# Editing a nanobody against a DUF465 domain-containing protein

The surface this nanobody covered was mostly helical, with leucine and isoleucine side chains set among glutamates, arginines and lysine. It belonged to the target, a DUF465 domain-containing protein from Thermodesulfobacteriota. Every structure and binding effect described here was predicted, and none was measured.

Target sequence: MEPRDEAIAKILVKESEEFRREMEAHQRYERILEELNRRPHLTPEEEMERKKIQKLKLAGKDRMARMILAYRKAHPEVGS

Starting nanobody: EVQLLESGGGLVQAGDSLRLSCAASGRSLILFNMGWFRQAPGKEREFVAAIDSPRLNTYYADSVKGRFTISRDNAKNTVYLQMNSLKPEDTAIYYCAARRLSNTLDPRFSRAYLYWGQGTQVTVSS

Predicted complex (target, then binder):
């Protein structure tokens, strides 16, 4: 992540409830994946769960990236 | 392979509060969506509350909405049901239940849940 985008993310954590919710959900997805990955063998159902969580995590990351881009366009002076 | 054990039930008077606990062993609760159900004598088991793990969405039966709160503490591997303003109609055996994250069935349906506790009795006298 670019340093400017990191600065904007820190601003959005403080200013946007929507961004905070996405970040907290992202952290929960990561913890779920860590717990699933601790087991040496997953059942077919657990593999489907892992794939579903990975997809949801990626979608949330994309939404956060779009929020950062929108803020950057609206505030071109930040992080320059 | 997750085992669930309810506790915190008892005899109380109308208007009192109780907190039920559901301790899990064998697997981490972060891997499950959790629910509470209850069964009164002579009645079918009914949905009370549910909490989904990834986004922490909560669901409540209309009869308990505003009075009961479901929560989870992953560090203690435990789910709670805070029951306020108890009524005699809340008298039942309360069951904790777990369902897999991949399960797409409505969380209000008991058949969505694979693992069940043995239950804890709650009795509310008038």

Residues are numbered sequentially along each chain, without an antibody numbering scheme. At the start, the binder's CDR1 loop lay against target R31, I32, E35 and L36, its CDR2 against R28 and Y29, and its CDR3 against I32, E45, E49 and I53. Each round edited the best design so far, called the parent sequence, and was judged against it.

## Round 1: I30->S

With I30->S in CDR1, the binder was less likely to bind, by the model. The isoleucine had rested against target R31, I32 and E35, and the serine variant could not be placed reliably. Serine is small and polar, so it probably left that surface uncovered.

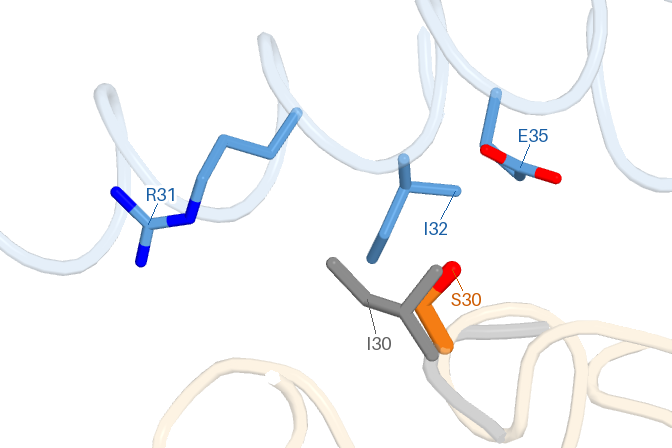
I30->S overlaid on the parent's pose, with the old side chain in gray, the new one in orange and target R31, I32 and E35 in blue. Throughout, dashed lines are the polar contacts of just the one model drawn; only those that persist from model to model count as bonds in the text.

## Round 2: R27->L

The CDR1 edit R27->L lowered the predicted chance of binding. The arginine had formed a salt bridge, a pairing of opposite charges, with target E46, while also lying near the positive target R39. The variant had no dependable pose. Losing the attraction may have cost more than removing the repulsion gained.

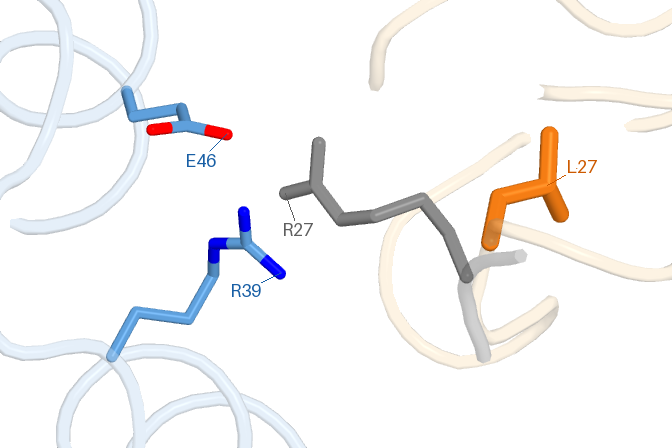
R27->L overlaid on the parent's pose, with target R39 and E46.

## Round 3: R27->Y and L101->S

Together, R27->Y in CDR1 and L101->S in CDR3 made binding less likely in the model. Tyrosine lacks the charge that had paired with target E46, and serine lacks the hydrocarbon bulk that leucine had laid against target I32 and I53. The complex was uncertain, and either loss could have been responsible.

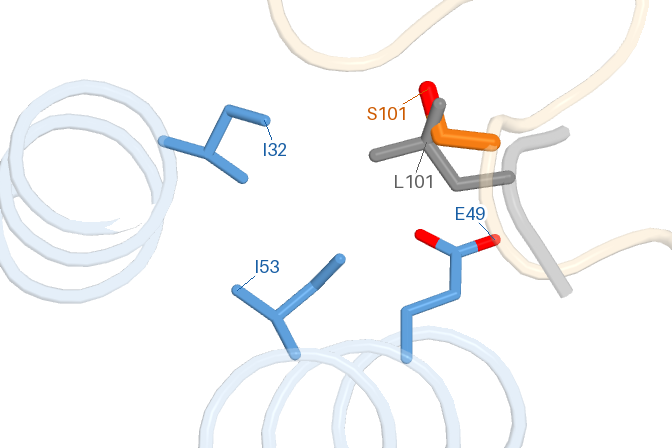
L101->S overlaid on the parent's pose, with target I32, E49 and I53.

## Round 4: R100->G

The model rated R100->G, in CDR3, less likely to bind. The arginine had leaned on target E45 and made salt bridges with E45 and E49. No convincing arrangement emerged with glycine, which offers those carboxylates no side chain and may also have loosened the loop.

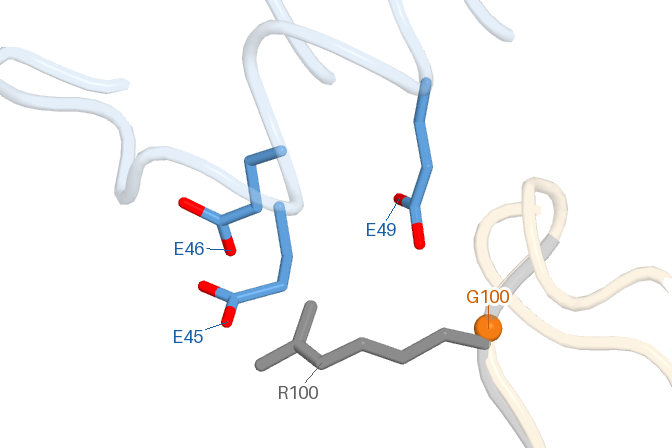
R100->G, with target E45, E46 and E49.

## Round 5: I30->F

I30->F also reduced the modelled likelihood of binding. The isoleucine's fit against target R31, I32 and E35 gave way to an uncertain pose, although phenylalanine is hydrophobic too. Taken with the serine result, this suggested that size and shape mattered here as well as nonpolar character.

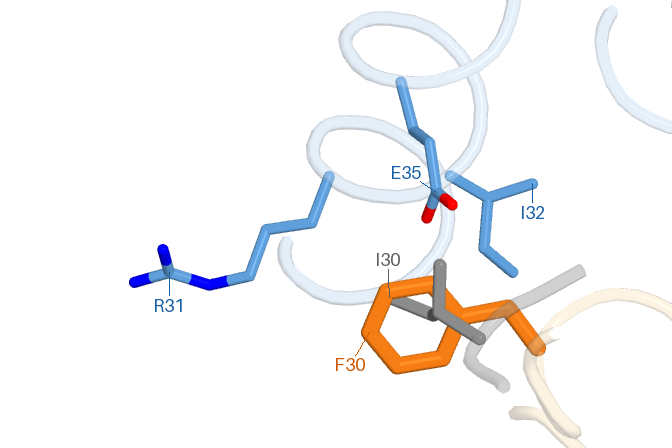
I30->F, with target R31, I32 and E35.

## Round 6: S28->I and P54->H

A variant with S28->I in CDR1 and P54->H in CDR2 was less likely to bind, by the model. The serine had touched target E35, while the proline had sat against target Y29 and made a backbone hydrogen bond to R28. Both replacements were bulkier and may have crowded the interface, but no trustworthy pose showed whether either did.

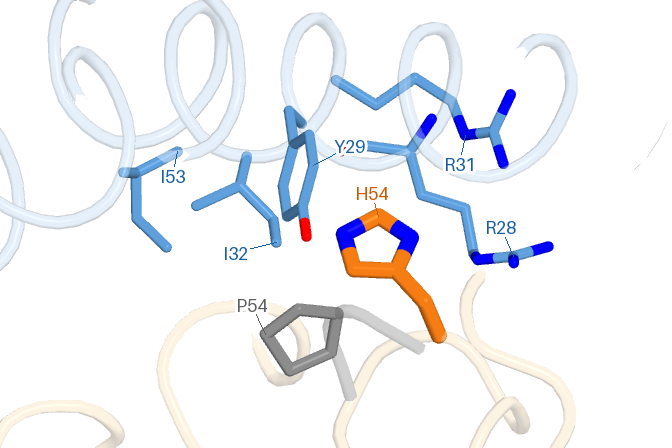
P54->H overlaid on the parent's pose, with target R28, Y29, R31, I32 and I53.

## Round 7: P54->I

P54->I alone made the nanobody more likely to bind, by the model. Isoleucine kept the backbone hydrogen bond to target R28 and the contact with Y29, and added packing against A25, R28 and I32. In CDR3, binder L101 and S102 gained backbone hydrogen bonds to target E49. The branched side chain appeared to fill this nonpolar patch better than proline's compact ring. This variant became the parent sequence.

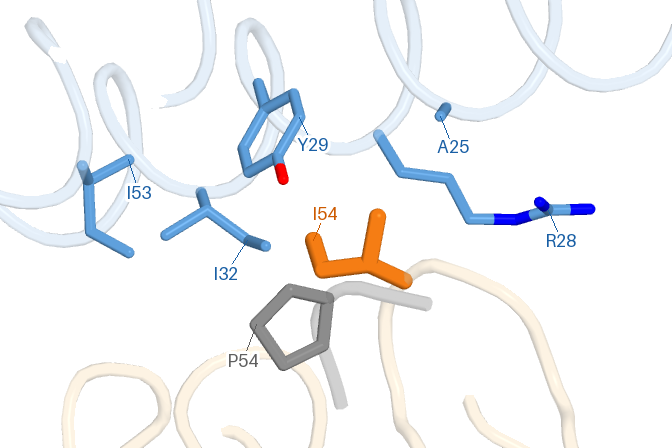
P54->I, with target A25, R28, Y29, I32 and I53.

## Round 8: L56->R and L101->R

Combining L56->R in CDR2 with L101->R left the binder far less likely to bind in the model, with no settled pose. Binder L56 had lain along target R28, where another arginine risks repulsion. Binder L101 had covered target I32 and I53, which offer nothing to offset a charge. Either mismatch could explain the drop.

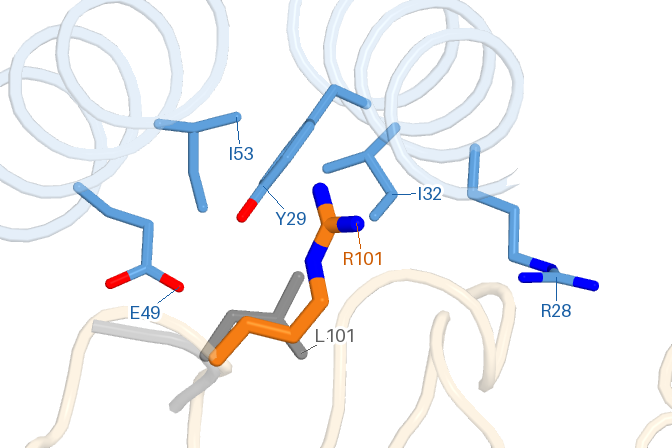
L101->R overlaid on the parent's pose, with target R28, Y29, I32, E49 and I53.

## Round 9: I54->W

The predicted chance of binding fell sharply with I54->W. Isoleucine had nestled among target A25, R28, Y29 and I32, whereas the tryptophan variant could not be positioned with confidence. Its broad double ring was probably too large for the space.

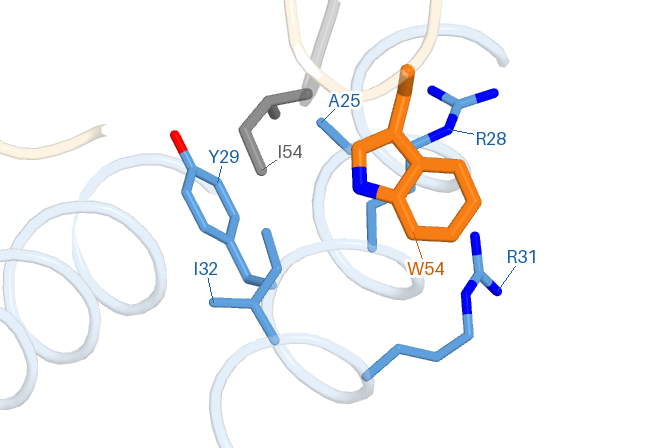
I54->W overlaid on the parent's pose, with target A25, R28, Y29, R31 and I32.

## Round 10: I54->N

By the model, I54->N was much less likely to bind. Asparagine is near isoleucine in size, yet its pose was unreliable. Its amide needs hydrogen-bond partners, which the nonpolar surfaces of target A25, Y29 and I32 presumably could not supply.

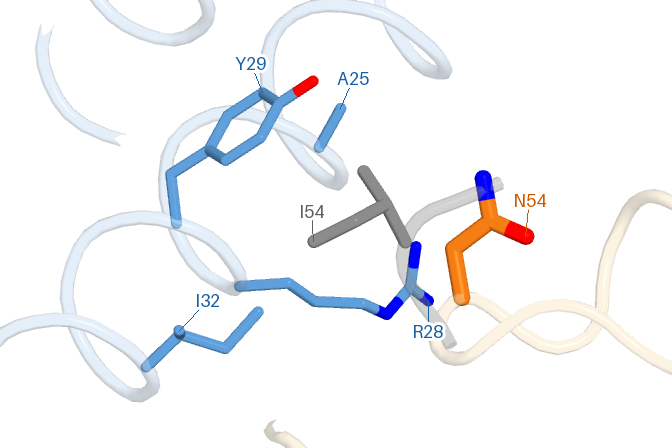
I54->N overlaid on the parent's pose, with target A25, R28, Y29 and I32.

## Round 11: S28->N

S28->N left the modelled likelihood of binding about the same. Asparagine touched target E35, as serine had. Elsewhere, binder L101 and S102 lost their backbone hydrogen bonds to target E49, and L101 lost contact with I53, at no evident cost. Either small polar residue seemed acceptable, and the parent sequence kept its serine.

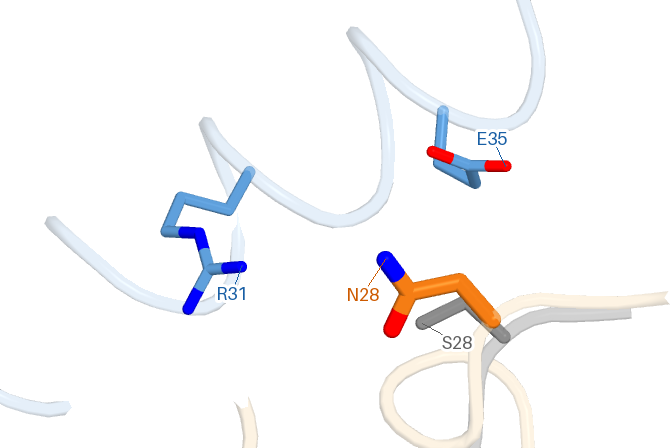
S28->N, with target R31 and E35.

## Round 12: I54->D

With I54->D, binding became far less likely in the model. Isoleucine's packing was replaced by no clear arrangement. Aspartate might have been expected to pair with target R28, but the cost of pressing a charge against A25, Y29 and I32 probably dominated.

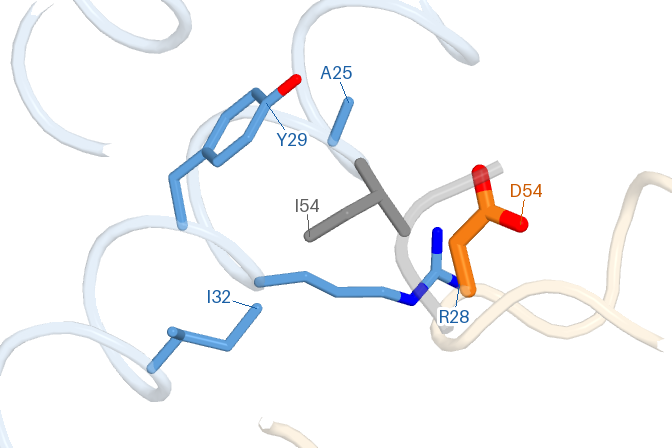
I54->D overlaid on the parent's pose, with target A25, R28, Y29 and I32.

## Round 13: L101->P

The model judged L101->P much less likely to bind. Leucine had covered target I32 and I53 and made a backbone hydrogen bond to E49, while the variant's placement was uncertain. Proline is shorter, has no backbone NH and restricts the chain, so it may have disturbed both the packing and the shape of CDR3.

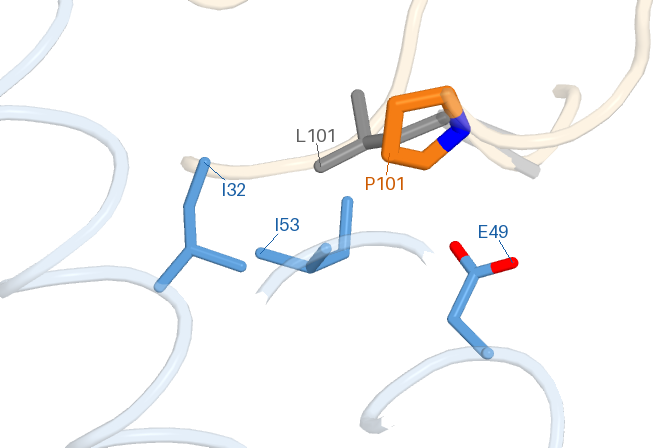
L101->P overlaid on the parent's pose, with target I32, E49 and I53.

## Round 14: S102->N

After S102->N in CDR3, the binder was about as likely to bind as before, by the model. Serine had hydrogen-bonded to target E49 and touched K52, whereas asparagine simply rested on E49. Binder L101 lost its hold on target E49 and I53, and binder R100 gained contact with E45. The lost hydrogen bonds were apparently dispensable, but the edit brought no gain and was not kept.

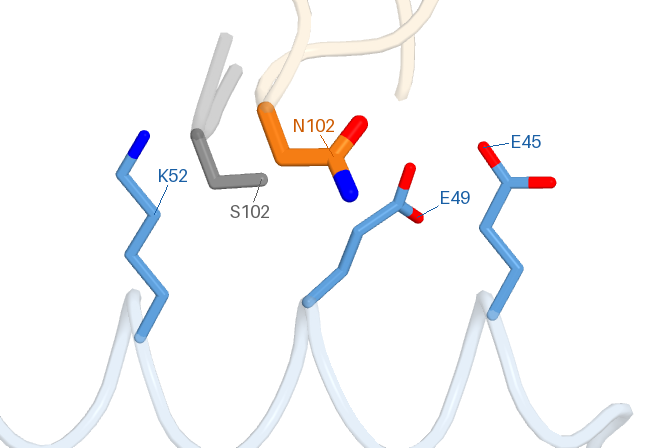
S102->N, with target E45, E49 and K52.

## Round 15: S53->W and S102->Y

Pairing S53->W in CDR2 with S102->Y lowered the predicted chance of binding. Tryptophan pressed against target R28 and I32, which serine had only grazed. Tyrosine lay on target E49 and K52, but the hydrogen bonds to E49 from this position and from the binder's L101 backbone disappeared. Similar losses had been tolerated before, so the contacts did not clearly explain the decline or single out either edit.

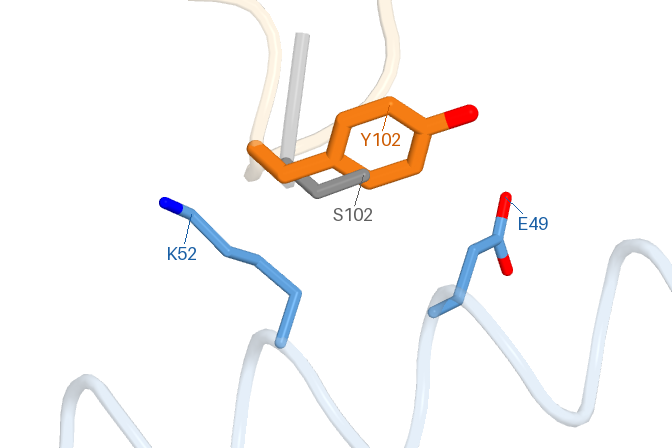
S102->Y, with target E49 and K52.

## Round 16: R100->P

R100->P was less likely to bind, by the model. In this parent sequence the arginine lay against target E49, and proline scarcely reached it. As with glycine, the edit removed a long, positive side chain beside an acidic patch and changed the backbone's flexibility. Either effect may have contributed.

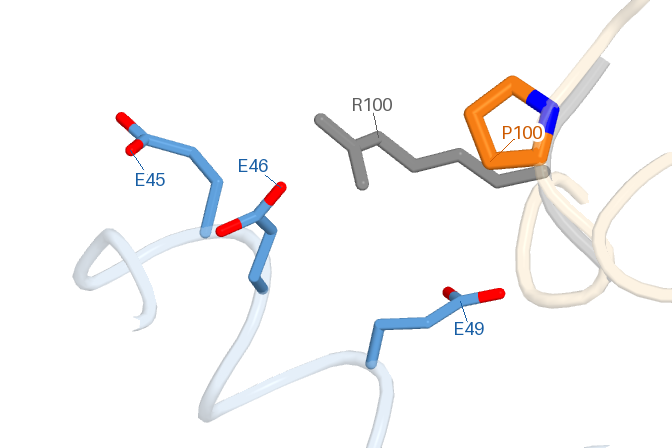
R100->P, with target E45, E46 and E49.

## Round 17: I54->T and L101->N

I54->T together with L101->N made predicted binding far less likely, and no credible pose emerged. Both edits put polar groups where hydrocarbon had met the target, around A25, Y29 and I32 for the first and at I32 and I53 for the second. That probably weakened the packing, though their separate effects were unknown.

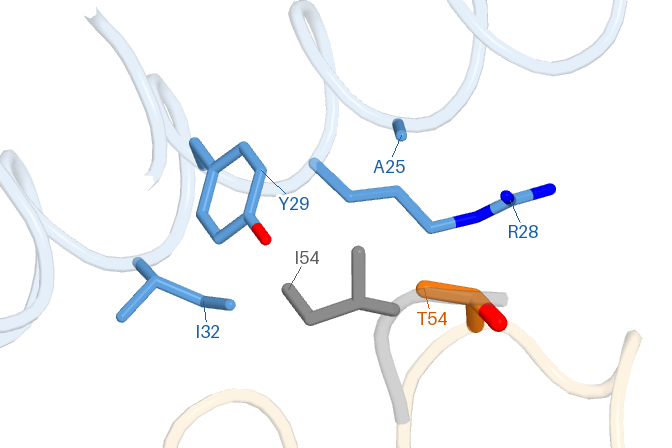
I54->T overlaid on the parent's pose, with target A25, R28, Y29 and I32.

## Round 18: R55->T

The CDR2 edit R55->T raised the likelihood of binding, by the model. Arginine had formed a salt bridge with target E22 but also sat near the positive target R63. Threonine only brushed target R28, and binder L101 lost contact with I53. Relief of repulsion may have outweighed the lost salt bridge. The edit joined I54 in the parent sequence.

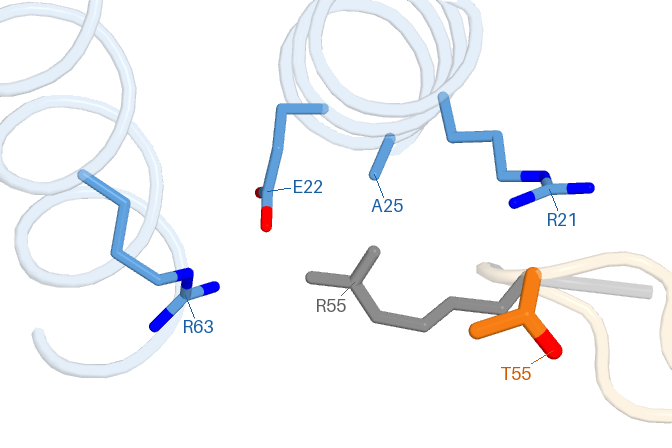
R55->T, with target R21, E22, A25 and R63.

## Round 19: I54->V and S102->F

With I54->V and S102->F, the model found the binder more likely to bind, and both edits were kept. Valine retained the backbone hydrogen bond to target R28 and traded contact with A25 and Y29 for I53. Phenylalanine gave up serine's hydrogen bonds to target E49 but spread across E49, K52, I53 and L56.

Nearby, binder S53 gained a backbone hydrogen bond to target R28, and binder R100 exchanged packing on E49 for salt bridges with E46 and E49. Binder L101 lost its contacts with target I32 and E49. The interface seemed to have resettled around new hydrophobic contacts, but neither edit could be credited alone.

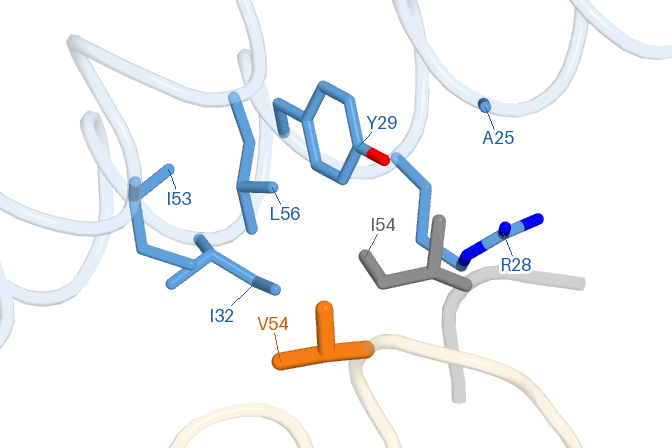
I54->V, with target A25, R28, Y29, I32, I53 and L56.

## The resulting nanobody

The best design overall carried P54->V, R55->T and S102->F. By the model, it was far more likely to bind than the starting nanobody, and its interface was predicted with moderate confidence.

Final sequence: EVQLLESGGGLVQAGDSLRLSCAASGRSLILFNMGWFRQAPGKEREFVAAIDSVTLNTYYADSVKGRFTISRDNAKNTVYLQMNSLKPEDTAIYYCAARRLFNTLDPRFSRAYLYWGQGTQVTVSS

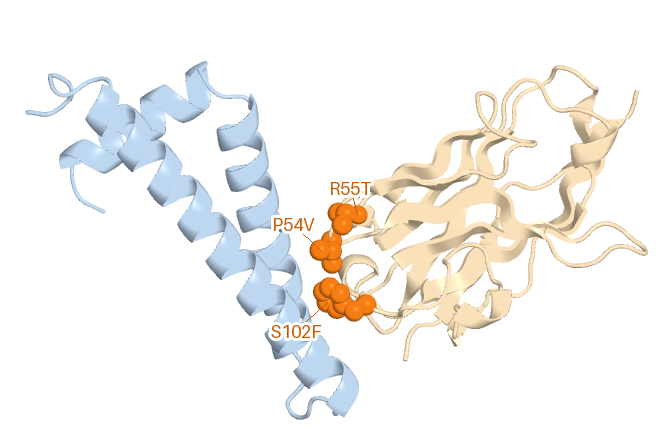
The whole final complex, with the target in pale blue, the binder in pale orange and the side chains that differ from the start as orange spheres.

## What this target wants from a binder

The predictions favored hydrophobic packing flanked by well-placed charges. Binder position 54 did best with a branched aliphatic residue, isoleucine or, alongside F102, valine, with its backbone bonded to target R28. Tryptophan, asparagine and aspartate were strongly disfavored there. At position 30, isoleucine suited target R31, I32 and E35 better than serine or phenylalanine. Binder L31 and L56 added packing, though neither was tested alone.

In CDR3, phenylalanine at position 102 covered target K52, I53 and L56, with support only from a paired edit. Every variant that replaced binder L101 fared worse, although only proline was tried alone and the leucine's contacts had faded by the end.

Charge depended on its surroundings. The model preferred arginine at binder positions 27 and 100, facing target E46 and E49, but neutral threonine at position 55, where arginine had approached target R63. Overall, the predictions favored keeping those two arginines, avoiding proline at positions 100 and 101, and keeping polar or oversized side chains out of positions 30 and 54.